# An antibody Fv against the arsenate reduction regulatory protein ArsC

The target was ArsC from Cyanobacteriota: MEKATTPLDPTSVEKIAETFAALGQISRLQIVRLLLSAYPKGLPAGEIQQNLGISAPTLSHHLDKLRQVGLLNMEKDRQWIWYSIRPETLKLLIDFFYAECCTRNQVVELEPGELPTKSSQKGCC

The starting Fv was: VH: QVQLQESGPGLVKPSETLSLTCTVSGFSFKYTILHWVRQAPGKGLEWLGVIYDDLNTYYNTPFTSRLTISVDTSKNQFSLKLSSVTAADTAVYYCARMSIKLGDHWGQGTLVTVSS VL: EIVLTQSPDFQSVTPKEKVTITCRASQSVLNELHWYQQKPDQSPKLLIKHATTLVSGIPSRFSGSGSGTDFTLTINSLEAEDAATYYCQQGDSDLETFGQGTKLEIK

Modelled complex:
């Protein structure tokens, strides 16, 4: 796999930074957590609103922010709008943190014998 | 497993009201859209209207004065009433959940003949 | 009201050949154009959603293209069971509409 560079690609870092900035808000984190639990189908906007208890304009703003960075898919179904998580964007964030694990920099120690979850890869390299 | 089944009289006299019931199973009324579509013998599909889970209804323009779509969630039933019928209302009537996200499910259809 | 006009109204086709059916909308429906198949004495069945996306379980010989006002359903290597009437349908407006239908017969 030849996607990693040394140093990191500035465009990739900028994208990652924008994605974390989108997650850096309580409502948007709660939206992402809710939609993770509803993967792969997702939820219609009305149900997301009901679960979070926020106004429709506020929810629309947050959903737009999350979509702009590629964290959500949107699918129209007649008069409904469904939102779901894009797992490839989450993978980019996870891979960003584990990029240096393959070089054994030991920033975060993993317990011996622990198996990484599917989302955290099968360990570094 | 979503199932829809239309029922009602097969024969209706002109000027009377056509009344049909769609009995549903295997789906929640939350997130539900239910459509009525008809097809005159040898003709194409004609969309009549839709009811959403919030009870909002939208009717095809020619039918706005004659058509009522409703739901009784306690009986798992949707209803269609079409008033002042003529021979032109003779058709197979379908109820359907036409949902991109939840699935496309149609009843088998029921023929209603308008004849004196 | 958004009018959907299909072409042709009727086509008789030899098995294994390619079939193209068009649908033109009177105004843009973006990608909210869907294709249905109705075999004789059966209820309609969704084939393609959002102009281009094949519904799960539908054979790969079916495909859709287009956006806005001009849409195409293509059947590659037509099979005998594809004899049916095909409808385009728009779900963009709250007043939904069907095209008039295209009947395919197999020689």

Binder residues carry the prefix H: or L: for the heavy or light chain, and target residues have none. Numbering is sequential along each chain and follows no antibody scheme. All structures and outcomes here were computed, and none was measured.

The site centred on target residues E75 to W82, where a loop bearing R78 and Q79 joined two stretches of strand. CDR-H3 lay along E75, D77 and R78, while L:E96 formed a salt bridge with R78. W80 and W82 offered aromatic surface, and K41 and the helix carrying E47 bordered the site.

## The heavy-chain loops around R78 and W80

The first variant carried H:M98L in CDR-H3, where methionine had rested against R78 and hydrogen-bonded to it through the backbone. Predicted binding after H:M98L was stronger, and the substitution was kept. Leucine retained only the backbone bond. H:Y31, H:Y52 and H:I100 gained packing against W82, W80 and E75 respectively, while H:L102 left W80 and R78 lost its hydrogen bonds to L:Y36 and L:Q89. Any benefit probably came from this resettling, since leucine added no contact itself.

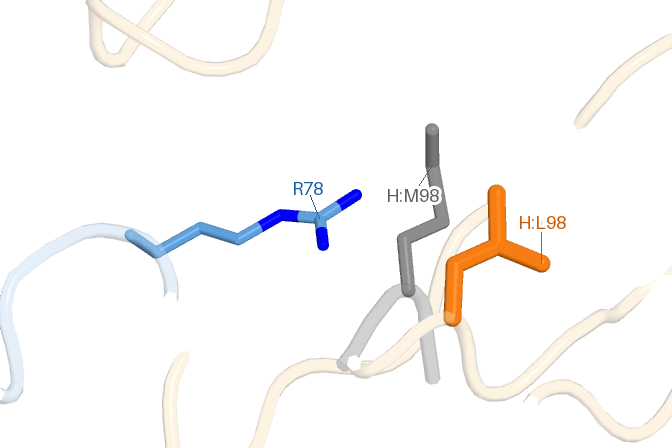
H:M98L beside R78, with the old side chain in gray, the new one in orange and the target in blue. The close-ups each come from a single predicted structure, whose polar contacts are dashed; a bond that most other predictions lack is treated as absent in the text.

H:Y52L replaced a CDR-H2 tyrosine that lay against Q79 and W80. The change seemed to do nothing for modelled binding, so tyrosine stayed. Leucine touched only Q79, and the pose shifted. H:Y31 lost contacts with P44, E47 and W80, but H:I33 and H:H35 reached Q79 and H:D53 bonded to the G46 backbone. These exchanges may have cancelled out.

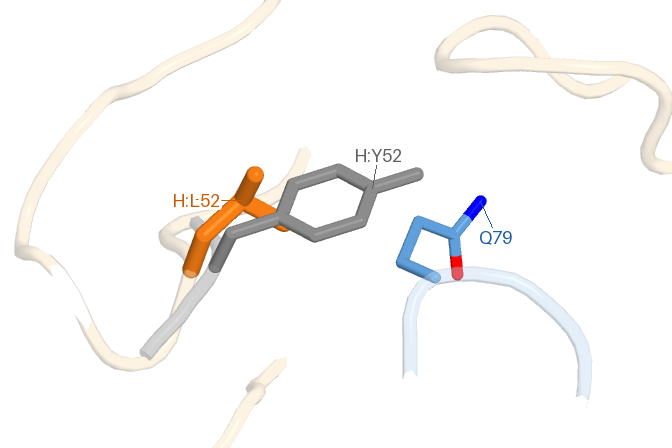
H:Y52L beside Q79, with the old binder laid onto the new pose.

The neighbouring aspartate, changed by H:D53L, had packed against W80. There was reason to expect that H:D53L made binding much weaker, and it was set aside. No reliable pose emerged, so contacts could not explain the loss. The aspartate may have supported the loop's shape or favored a water-exposed position.

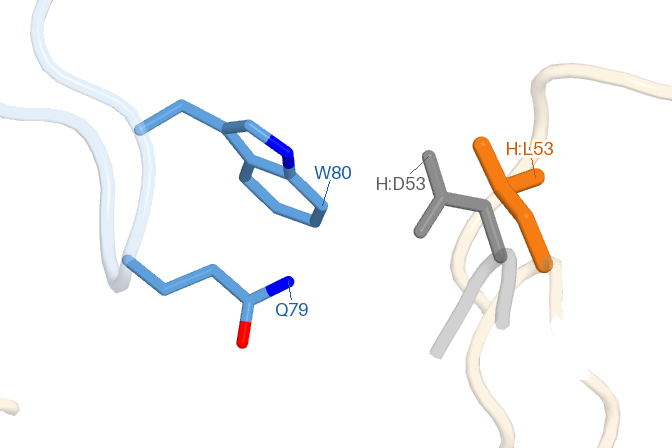
H:D53L near Q79 and W80, with the variant laid onto the earlier design's pose.

H:Y31E altered a CDR-H1 tyrosine that touched P44, E47, W80 and W82 and hydrogen-bonded to E47. In this variant, the computed association with the target was far weaker than in the best design so far, and tyrosine was retained. The Fv could not be placed with confidence. A carboxylate would plausibly be repelled by E47 and poorly solvated among the proline and tryptophan rings.

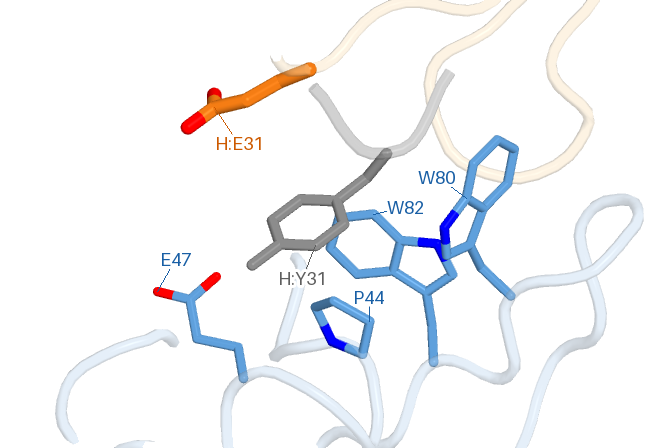
H:Y31E near P44, E47, W80 and W82, with the variant laid onto the earlier design's pose.

## The surroundings of D77 and R78

L:G91T added a side chain in CDR-L3, where glycine had only grazed R78. Bearing this substitution, the binder was predicted to bind more strongly, and threonine was carried forward. It packed against R78, although the salt bridge between L:D92 and K76 was lost. The compact side chain probably filled spare room beside the arginine.

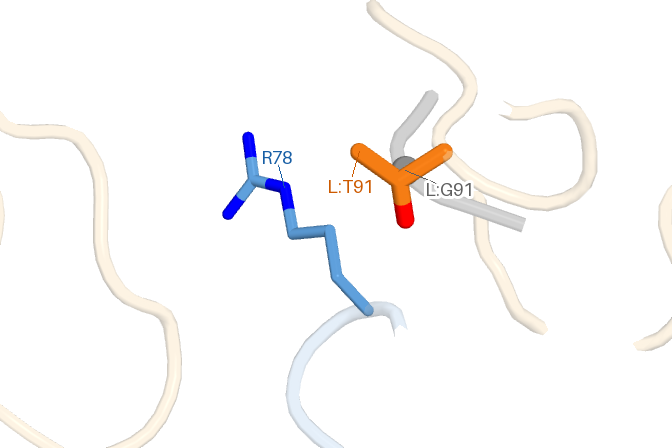
L:G91T beside target R78.

L:T91Q then exchanged that threonine, with its R78 contact, for a longer polar residue. Modelled binding after L:T91Q was weaker, so threonine remained. Glutamine also lay against R78, and the contacts alone did not explain the difference. Its length and flexibility may have suited the space less well.

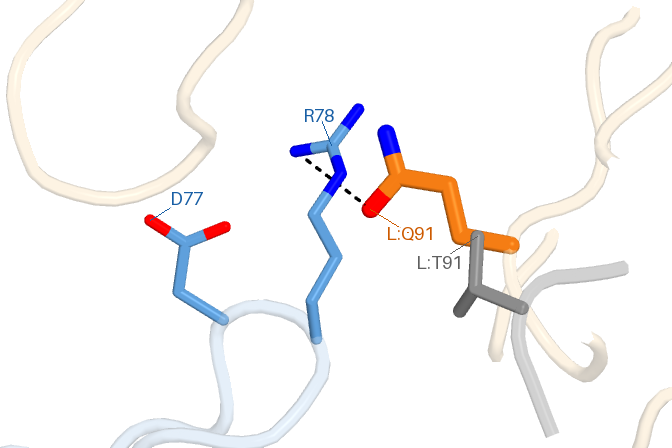
L:T91Q with target D77 and R78.

H:I100D changed a CDR-H3 isoleucine that touched E75 and D77 and made a backbone hydrogen bond to D77. The change seemed to hurt predicted binding badly and was dropped. In a different pose, aspartate kept the backbone bond and formed a salt bridge with R78, but it also sat close to D77. Repulsion between the two carboxylates likely outweighed the new ion pair.

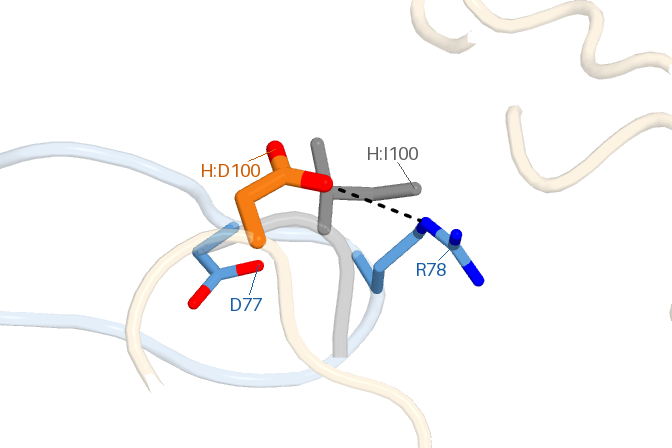
H:I100D beside D77 and R78, with the old binder laid onto the new pose.

H:L98M restored methionine in place of the leucine whose backbone bonded to R78. There was reason to expect that it made binding neither stronger nor weaker, and leucine stayed. Methionine now made only glancing contact with R78. Leucine's earlier advantage may therefore have depended on its surroundings, which by now included L:T91.

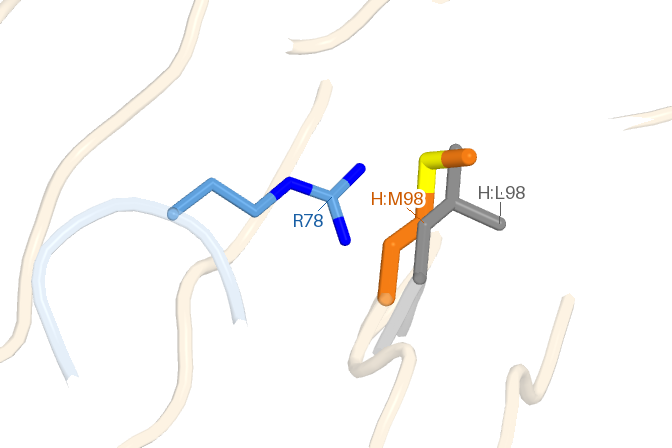
H:L98M beside target R78.

H:I33S shortened a CDR-H1 side chain that pressed against R78 and W80. In this variant, the predicted hold on the target was stronger than in the best design so far, and serine was adopted. It scarcely reached either residue, but H:H35 and L:E96 both gained packing against R78. Removing bulk may have let the arginine settle between the two chains.

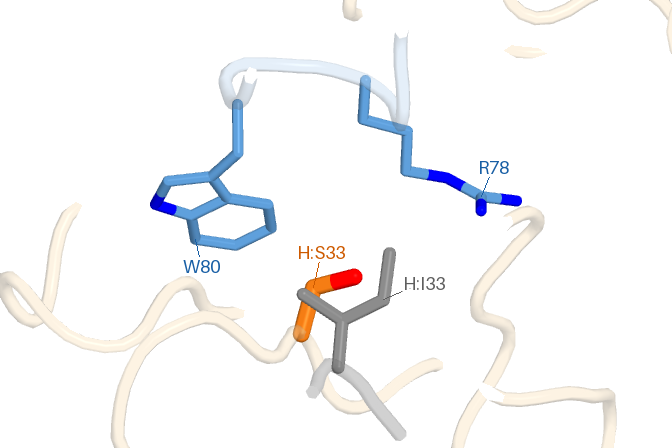
H:I33S with target R78 and W80.

## The tip of CDR-H3

H:I100F put an aromatic ring where isoleucine had touched D77 and bonded to it through the backbone. Bearing this substitution, the binder had essentially unchanged computed affinity, so isoleucine stayed. Phenylalanine kept both interactions and also reached R78, while H:K101 lost its backbone bond to D77. The gain and loss may have balanced.

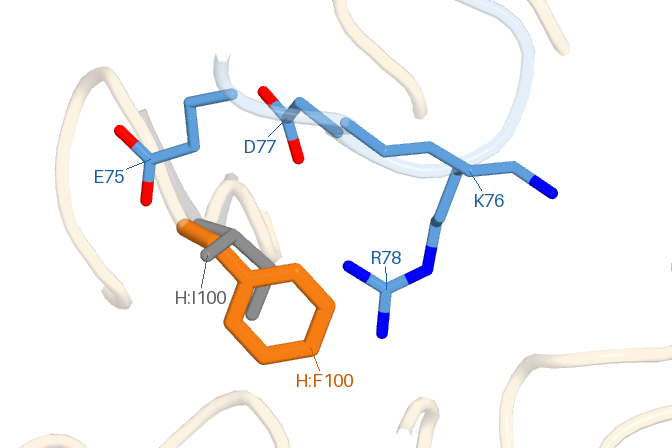
H:I100F alongside E75, K76, D77 and R78.

H:K101P removed a lysine that formed a salt bridge with E75 and lay against K41, D77 and W82. The lysine also hydrogen-bonded to the K41 backbone and, through its own backbone, to D77. Predicted binding after H:K101P was about the same, and proline was not adopted. It kept only the packing against D77 and W82. Elsewhere, H:Y31 reached G46, H:I100 reached E75 and H:D53 left W80. The lysine's polar bonds may have been worth little more than the bonds to water they replaced.

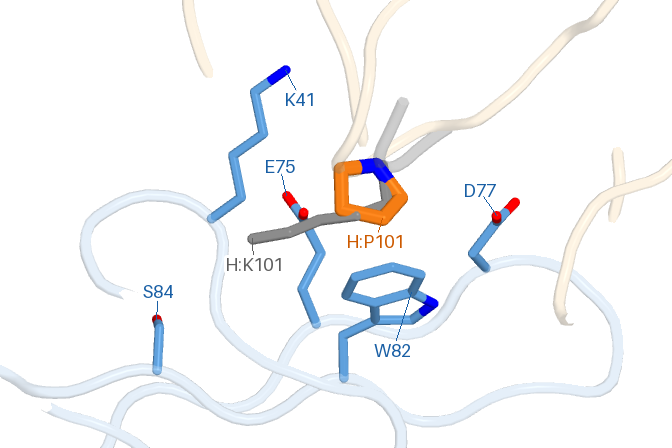
H:K101P among K41, E75, D77, W82 and S84.

H:K101R preserved the charge of the same lysine, the partner of E75. The change seemed to make no difference to modelled binding, and lysine remained. Arginine touched E75, D77 and W82 and kept the backbone bond to D77, but made no salt bridge. H:L102 lost K41 and W82, and H:Y31 traded packing on E47 for W82. Like proline, arginine suggested that this salt bridge was dispensable.

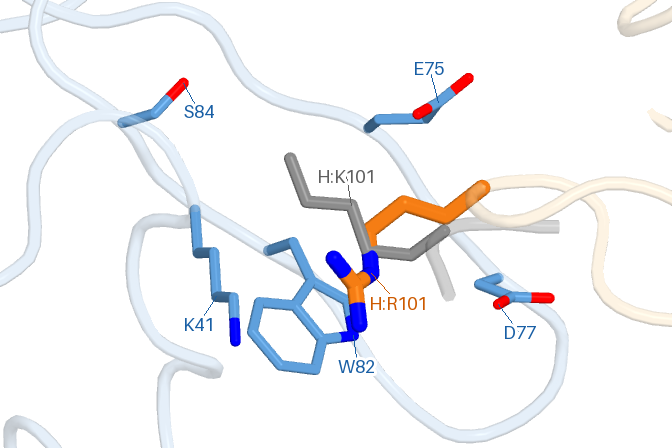
H:K101R among K41, E75, D77, W82 and S84.

## The flanking loops and the E75 strand

L:L30G removed a CDR-L1 side chain that had no consistent contact with the target. There was reason to expect that it left binding much as before, and it was not kept. Glycine made no lasting contact either, so the position probably lay outside the interface.

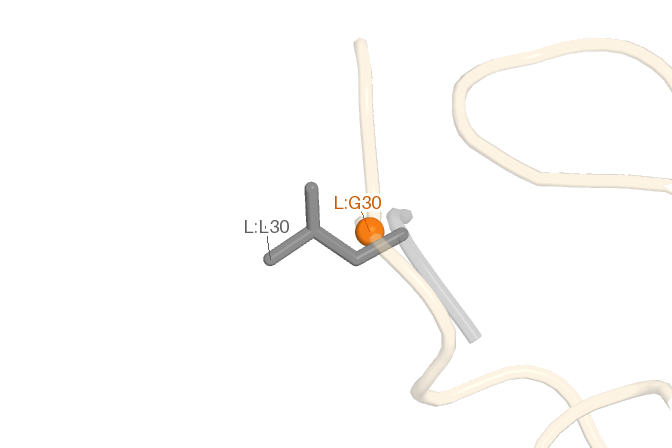
L:L30G, with no target residue near enough to be drawn.

L:H50W enlarged a CDR-L2 histidine that rested on E75 and hydrogen-bonded to the K76 backbone. In this variant, computed binding was weaker than in the best design so far, so histidine stayed. Tryptophan instead bonded to E75 and packed against K76, and H:I100 lost its packing on D77. The larger ring may have fitted poorly along the strand, costing the backbone bond and disturbing CDR-H3.

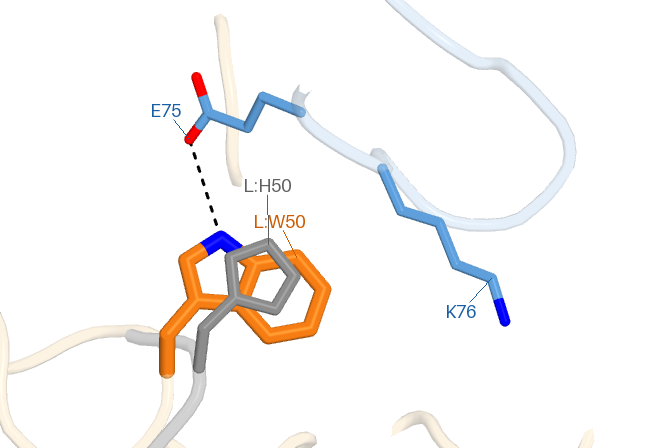
L:H50W beside target E75 and K76.

H:I100L swapped the isoleucine lying against D77 for its isomer. Bearing this substitution, the binder was predicted to bind with similar strength, and isoleucine was retained. Leucine preserved the packing and backbone bond to D77, although H:K101 lost its own backbone bond to that residue. The position apparently accepted nonpolar side chains of several shapes.

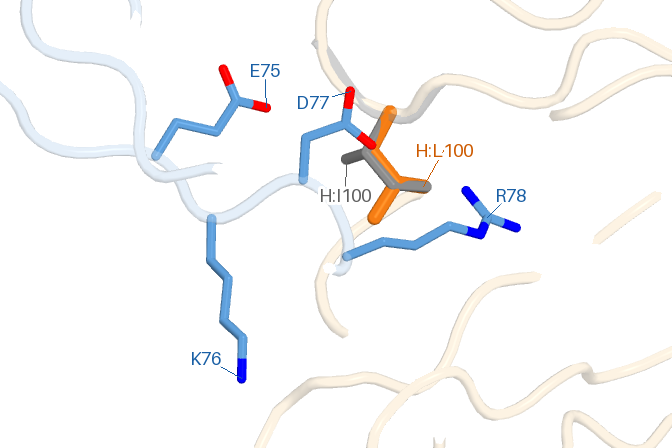
H:I100L alongside E75, K76, D77 and R78.

H:Y31T replaced the tyrosine that now touched P44, E47 and W80 and bonded to the E47 backbone. Modelled binding after H:Y31T was about the same, so tyrosine stayed. Threonine packed against P44, W80 and W82, while H:D53 lost contact with W80. A small neutral residue sufficed here, which suggested that glutamate's earlier penalty owed more to charge than to loss of the ring.

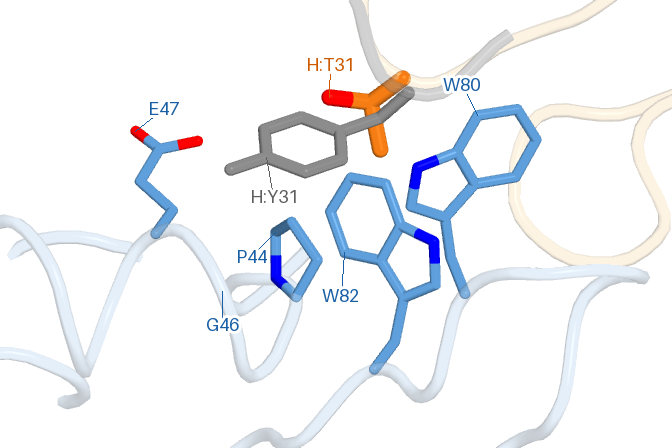
H:Y31T among P44, G46, E47, W80 and W82.

## The whole interface

The best design overall carried H:I33S + H:M98L + L:G91T: VH: QVQLQESGPGLVKPSETLSLTCTVSGFSFKYTSLHWVRQAPGKGLEWLGVIYDDLNTYYNTPFTSRLTISVDTSKNQFSLKLSSVTAADTAVYYCARLSIKLGDHWGQGTLVTVSS VL: EIVLTQSPDFQSVTPKEKVTITCRASQSVLNELHWYQQKPDQSPKLLIKHATTLVSGIPSRFSGSGSGTDFTLTINSLEAEDAATYYCQQTDSDLETFGQGTKLEIK

It was predicted to bind far more strongly than the start, with moderate confidence in the modelled interface.

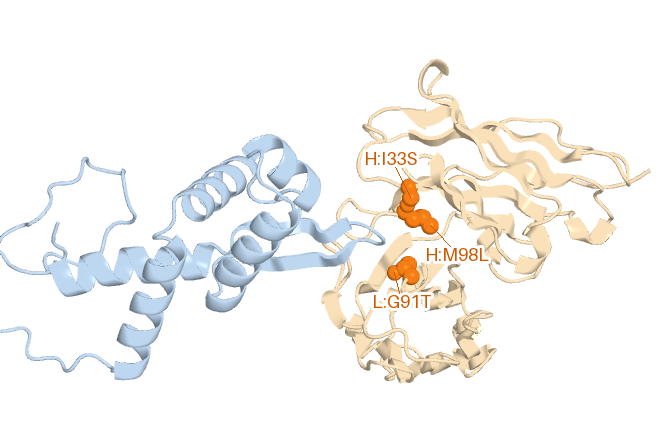
The final complex, with the target in pale blue, the binder in pale orange and the side chains that differ from the start as orange spheres.

The predictions favored a close but uncrowded fit around R78, formed by H:H35, H:Y52, L:T91, the H:L98 backbone and the carboxylate of L:E96. Threonine was preferred to glycine or glutamine at L:91, and serine to isoleucine at H:33. Leucine's edge at H:98 appeared only in the starting context.

Along the strand, CDR-H3 hydrogen-bonded to D77. Each nonpolar residue tried at H:100 served about equally, and H:101 accepted lysine, arginine or proline. Near W80, the predictions favored aspartate at H:53 and a neutral residue able to pack at H:31. They weighed most heavily against leucine at H:53 and against negative charge at H:31 or H:100, beside the target's E47 and D77, and less heavily against tryptophan in place of L:H50.